The starting design was a 79-residue minibinder, modelled with two helices lying against a thioredoxin domain-containing protein. All structures and binding outcomes here came from computation, not measurement.

Target sequence: MELTLVSSSFCGACARTRSVLADAVRFLPDATVTEIDVAREPDAAEALDIRFTPTVIIRDEDGAEVFRAEGVPTVPQVLTAAVKALPA

Starting binder: NPEEEREREEREVGEVVEAMEEKMAESYRAHREAKRRMREEGATEEAREEVARRGRQVTNAAKLLRLYKEEAARELANQ

The predicted pose of the binder on its target:
Amino acid sequence: MELTLVSSSFCGACARTRSVLADAVRFLPDATVTEIDVAREPDAAEALDIRFTPTVIIRDEDGAEVFRAEGVPTVPQVLTAAVKALPA
Amino acid sequence: NPEEEREREEREVGEVVEAMEEKMAESYRAHREAKRRMREEGATEEAREEVARRGRQVTNAAKLLRLYKEEAARELANQ
């Protein structure tokens, strides 16, 4: 599964969200975390329909989007969504 | 409001635990089904690999649930 942080420069909320994802992945050993900076990768951000930073997106192993949060999520919110997306 | 924030956090932790318990139950059922298929349809290499893979998923889900519950309990004790 993939956890994506979509971020921008000079964004304290994005820094907090980065820390939230770091804490969450302690319980998700097979998860990958990627970061998209909207200024560096504007086409990628547009393809994802990004309207706010930070945005957190979780995709399952089939590449389907199963979670999207605009703003700073909590560690439990990320974990609940990620655990539900795990293969069984 | 600190009390409302604490209550929300406890509820959200409970939701994680419930999701992990549900995932563990799903993994257990998938493991049982893989074993049933192997008995009924043949113990091929693919069937044995599926049973082993599903067995590891059950073990990993149980360990994850235990780890998370221990971390959550530790955090509550520090409040």
């Amino acid at each position: 599964m993939e956890l994506t942080l979509v971020s921008s420069s000079f964004c304290g909320a994005c820094a907090r969200t980065r820390s939230v994802l770091a804490d969450a992945v302690r319980f998700l050993p097979d998860a990958t975390v990627t970061e998209i900076d909207v200024a560096r990768e504007p086409d990628a951000a547009e393809a994802l329909d990004i309207r706010f930073t930070p945005t957190v997106i979780i995709r399952d192993e089939d590449g389907a989007e199963v979670f999207r949060a605009e703003g700073v999520p909590t560690v439990p919110q990320v974990l609940t969504a990620a655990v539900k997306a795990l293969p069984a | 409001n600190p009390e409302e924030e604490r209550e929300r956090e406890e509820r959200e932790v409970g939701e994680v635990v419930e999701a992990m318990e549900e995932k563990m139950a799903e993994s257990y059922r998938a493991h049982r089904e893989a074993k049933r298929r192997m008995r009924e349809e043949g113990a091929t290499e693919e069937a044995r690999e599926e049973v082993a893979r599903r067995g590891r998923q059950v073990t990993n889900a149980a360990k994850l649930l235990r780890l998370y519950k221990e971390e959550a309990a530790r955090e509550l004790a520090n409040q």

On the binder's first helix, E12, V16, A19, M20 and K23 followed the target from T74 to L86. On its second, L64, L67, Y68 and E71 gathered around target F27. Binder E71 also formed a salt bridge with target R26, and binder R54 hydrogen-bonded to the backbone of target A88. Each design was compared with the current lead, initially this one.

The first substitution, E12F, replaced a glutamate that hydrogen-bonded to target T74 and rested against P76. The predicted outcome was a large loss of binding. Phenylalanine kept the proline contact, but its ring could not supply the hydrogen bond, a likely part of the cost.

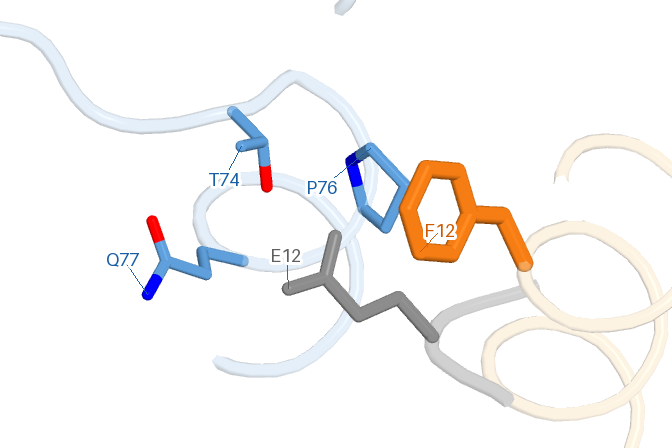
E12F beside target T74, P76 and Q77, with the old side chain gray, the new one orange and target residues blue. Only one of the repeated predictions is pictured each time, with dashes for its possible hydrogen bonds; a bond that most other predictions lack is treated as absent in the text.

V16A trimmed a valine that touched target P76 and L79. The change was neutral for predicted binding. Alanine lost L79 but kept P76 and a backbone hydrogen bond to target T80, and new contacts from its neighbors may have compensated.

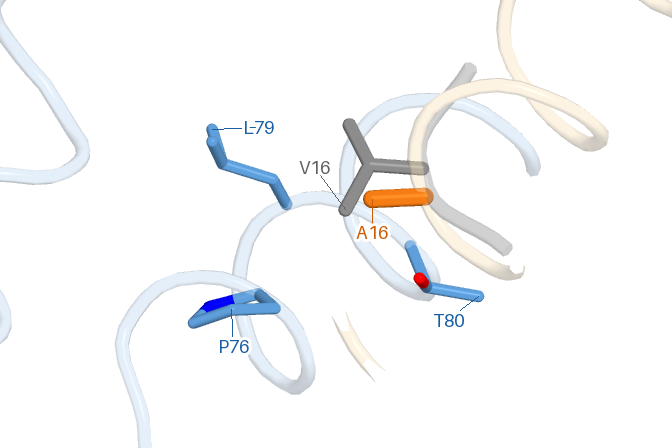
V16A with target P76, L79 and T80.

The next design paired M20L, at a methionine against target V83, with Y68E, at a tyrosine against target F27 and L79. It showed a steep drop in predicted affinity and could not be placed confidently on the target. Disturbed hydrophobic packing was a plausible cause, though neither substitution could be blamed individually.

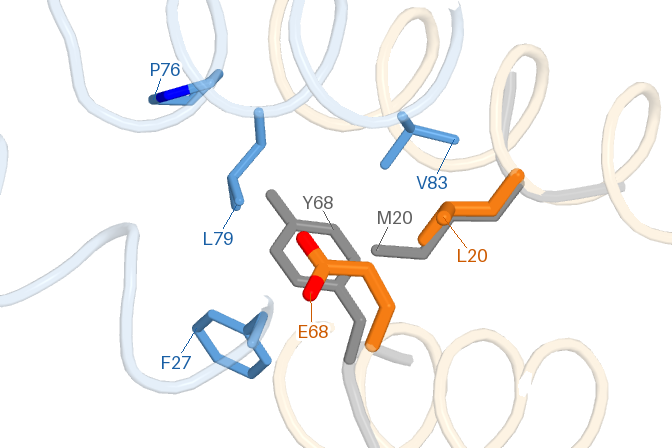
M20L and Y68E laid onto the earlier design's pose, with target F27, P76, L79 and V83.

E12W put tryptophan in place of the glutamate at target T74 and P76. With it installed, the design was expected to be an inferior binder, though less so than with phenylalanine. The larger ring touched both residues, perhaps partly making up for the missing hydrogen bond.

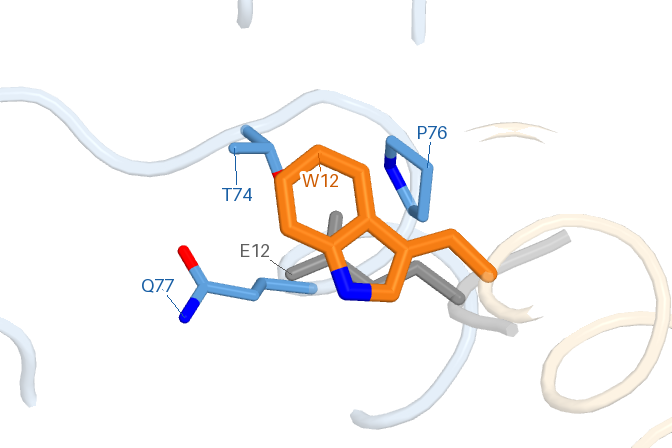
E12W with target T74, P76 and Q77.

M20S swapped the methionine against target V83 for a small, polar serine. The computed result was a large loss, with no reliable binding pose. The target's valine probably needed a substantial nonpolar partner.

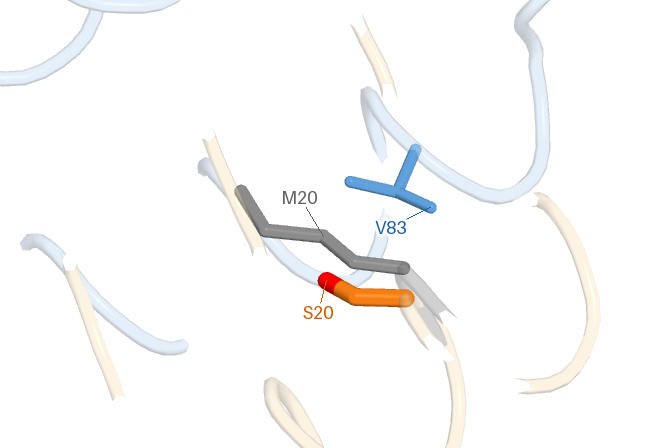
M20S with target V83.

E12H put histidine where glutamate met target T74 and P76. This hurt predicted binding badly. Histidine touched only P76, so even a polar ring failed to preserve the T74 hydrogen bond, which seemed to suit glutamate's flexible reach and carboxylate.

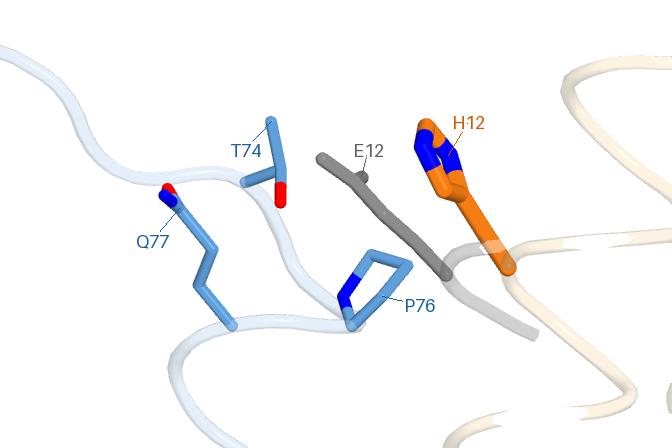
E12H with target T74, P76 and Q77.

Y28K changed a first-helix tyrosine that had no lasting contact with the target. Against the current lead, this design showed a gain in predicted affinity and took its place. Lysine made no steady contact either, so the contacts did not explain the gain.

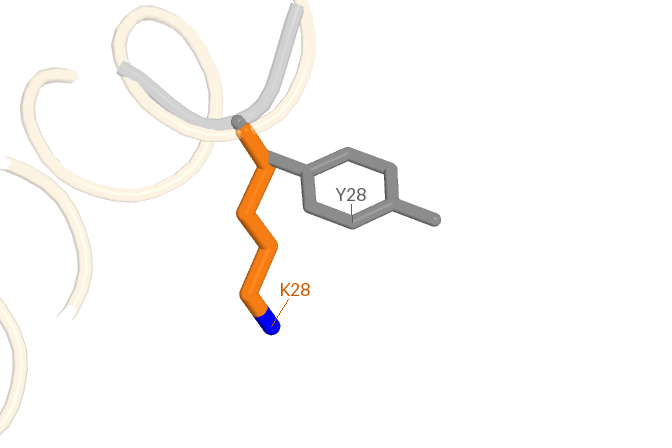
Y28K, with no target residue close enough to draw.

On the Y28K background came K23I and A30L together. Binder K23 had lain against target V83 and L86 and hydrogen-bonded to the L86 backbone, while binder A30 only grazed target A88. The pair made a far inferior binder in the prediction, with no dependable pose. Isoleucine's side chain cannot donate a hydrogen bond, and leucine may have crowded the target, but the two effects were not separated.

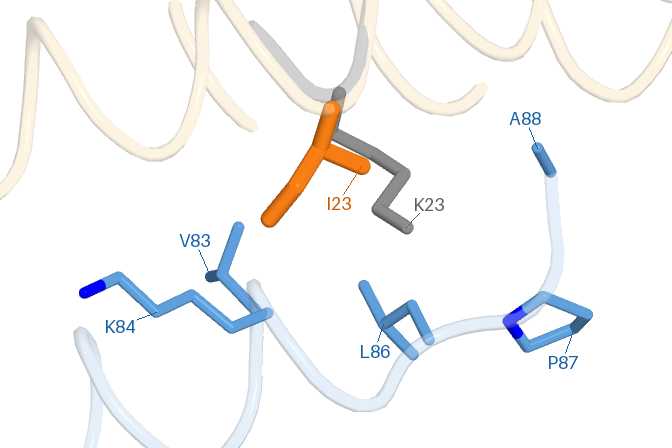
K23I laid onto the earlier design's pose, with target V83, K84, L86, P87 and A88.

L67F enlarged a second-helix leucine that leaned on target F27. The predicted outcome was a loss. The new ring still touched F27, so the contacts offered no clear reason, although leucine may simply have fitted better.

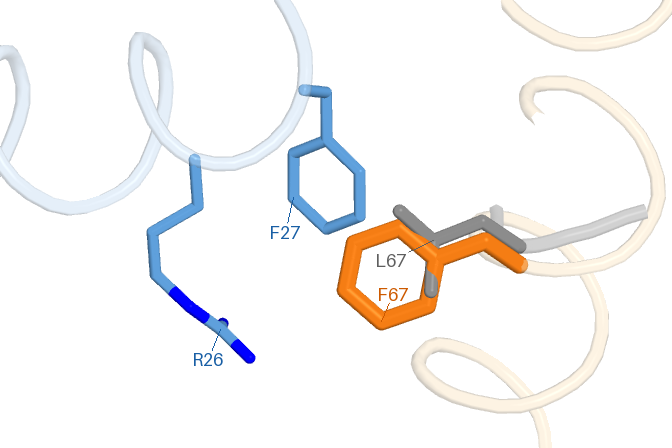
L67F with target R26 and F27.

E15D shortened a first-helix glutamate that just brushed target T80. The change left computed binding about the same. Aspartate kept both the charge and the glancing contact, suggesting that length mattered little here.

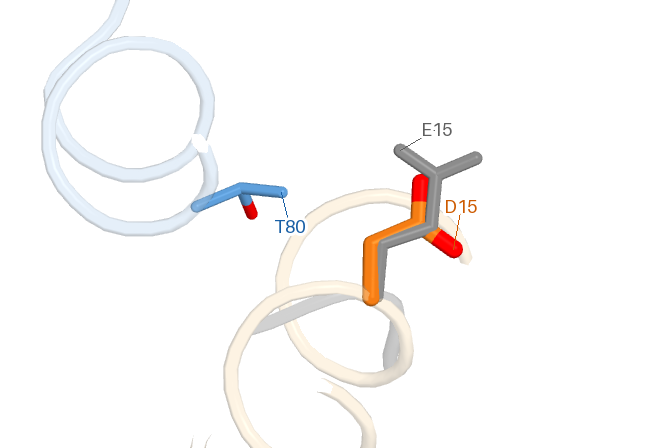
E15D with target T80.

Another design combined E9R, at a first-helix site without steady target contact, with L67F at the leucine against target F27. It showed essentially no change in predicted affinity, and neither substitution was kept. Binder F67 still met F27, and R9 found no steady partner. Elsewhere, binder K23 gained a hydrogen bond to the backbone of target K84, while binder E12 lost its bond to target T74. Since L67F alone had hurt the same lead, E9R apparently offset it indirectly.

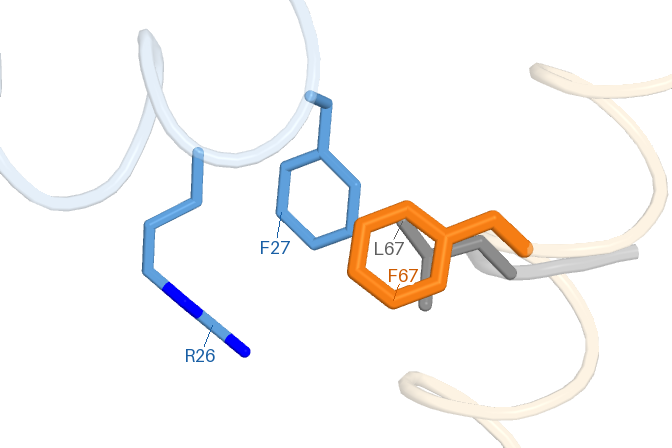
L67F with target R26 and F27.

M24L replaced a first-helix methionine that made no consistent target contact. With leucine installed, the design was predicted to be a superior binder and became the current lead, retaining Y28K. Leucine did not engage the target either, though binder R54 now packed against target A88. A subtle adjustment within the binder was one possible explanation.

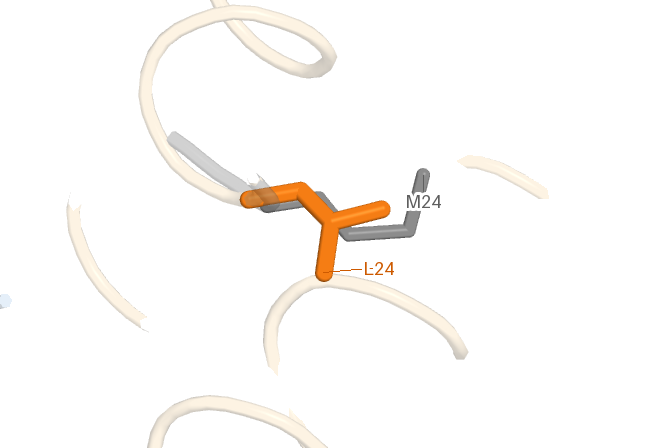
M24L, with no target residue close enough to draw.

A19Q lengthened an alanine tucked against target V83 and K84. The modelled outcome was a large loss, and the binder's placement became uncertain. There was probably too little room for a longer, polar side chain.

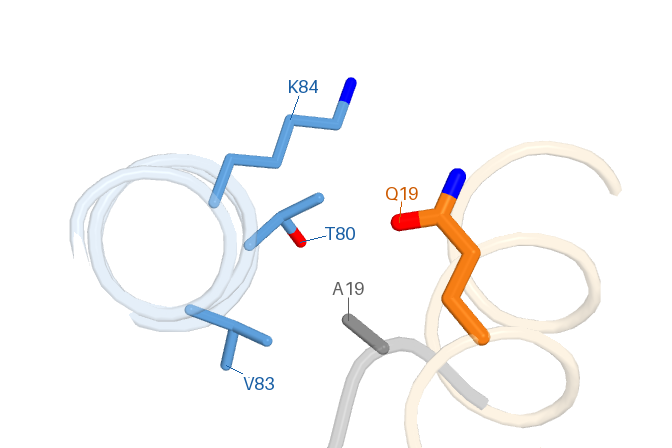
A19Q with target T80, V83 and K84.

Q57A cut back a second-helix glutamine that touched target P87 and A88. This was neutral for predicted binding and was not carried forward. Alanine reached only A88, implying that the proline contact contributed little.

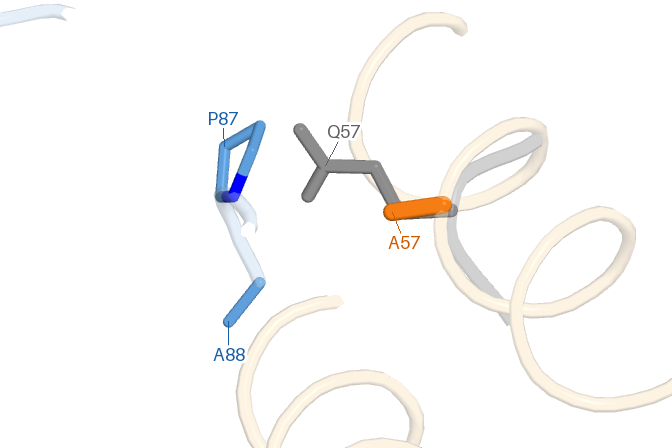
Q57A with target P87 and A88.

Q57R and L64R then changed that same glutamine and a leucine resting on target F27. The binder carrying both showed higher predicted affinity and became the current lead. Binder R57 kept the contacts with target P87 and A88, while binder R64 traded packing against F27 for a hydrogen bond to its backbone. Arginine's long reach and hydrogen-bond donors suit a backbone carbonyl, but this design alone could not assign the credit.

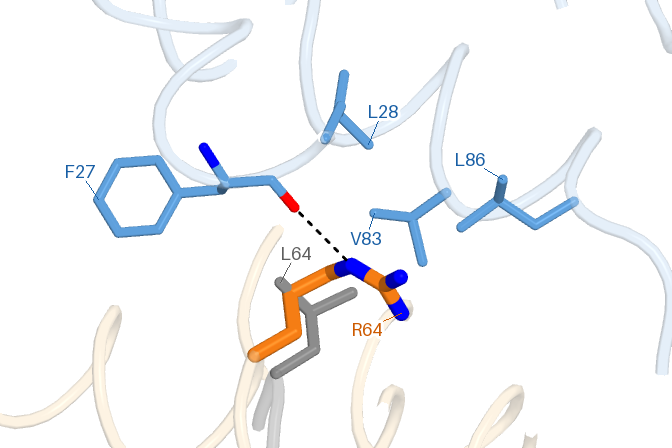
L64R with target F27, L28, V83 and L86.

R57A removed the new arginine beside target P87 and A88. With alanine there, the design was expected to be an equivalent binder, so the current lead stood. Alanine only skimmed A88. With glutamine and arginine both dispensable at this position, L64R was the likelier source of the preceding gain.

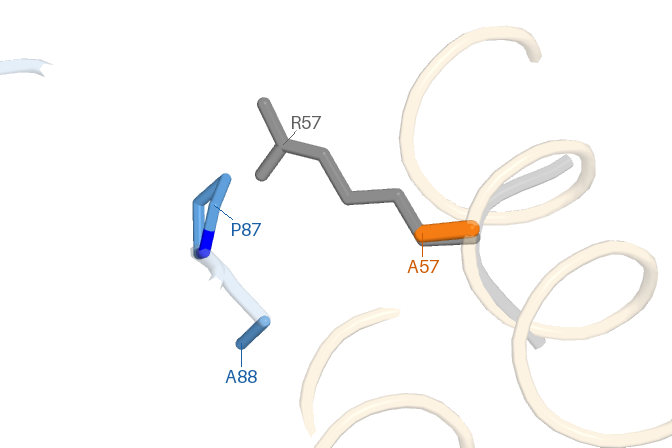
R57A with target P87 and A88.

The best design overall carried M24L, Y28K, Q57R and L64R. It had a confidently modelled interface and was predicted to bind far better than the start.

Its sequence: NPEEEREREEREVGEVVEAMEEKLAESKRAHREAKRRMREEGATEEAREEVARRGRRVTNAAKRLRLYKEEAARELANQ

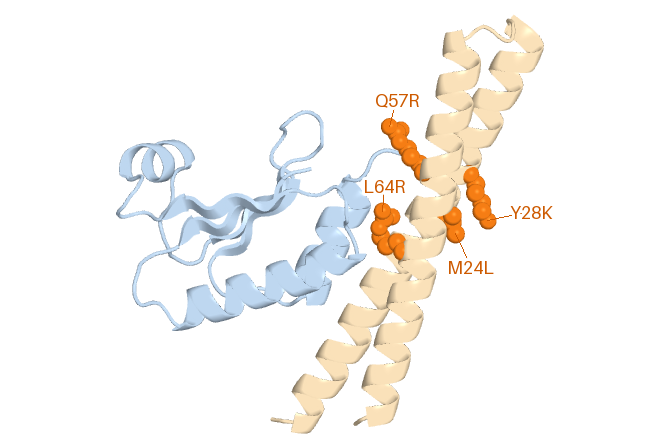
The whole final complex, with the target pale blue, the binder pale orange and side chains that differ from the start as orange spheres.

For a binder to this target, the predictions favored a first helix with glutamate at 12 to hydrogen-bond to target T74, a small alanine at 19 against target K84, and methionine at 20 against target V83. On the second helix, they favored arginine at 64 for the backbone of target F27, and leucine over phenylalanine at 67. Binder K23 and Y68 looked worth keeping, though each was changed only as part of a pair, and the polar contacts of binder R54 and E71 went untested.

Binder positions 15, 16 and 57 tolerated smaller side chains, while leucine at 24 and lysine at 28 were favored without steady target contact. The clearest things to avoid, by these predictions, were rings at 12, the added bulk of glutamine at 19 and a small polar residue at 20.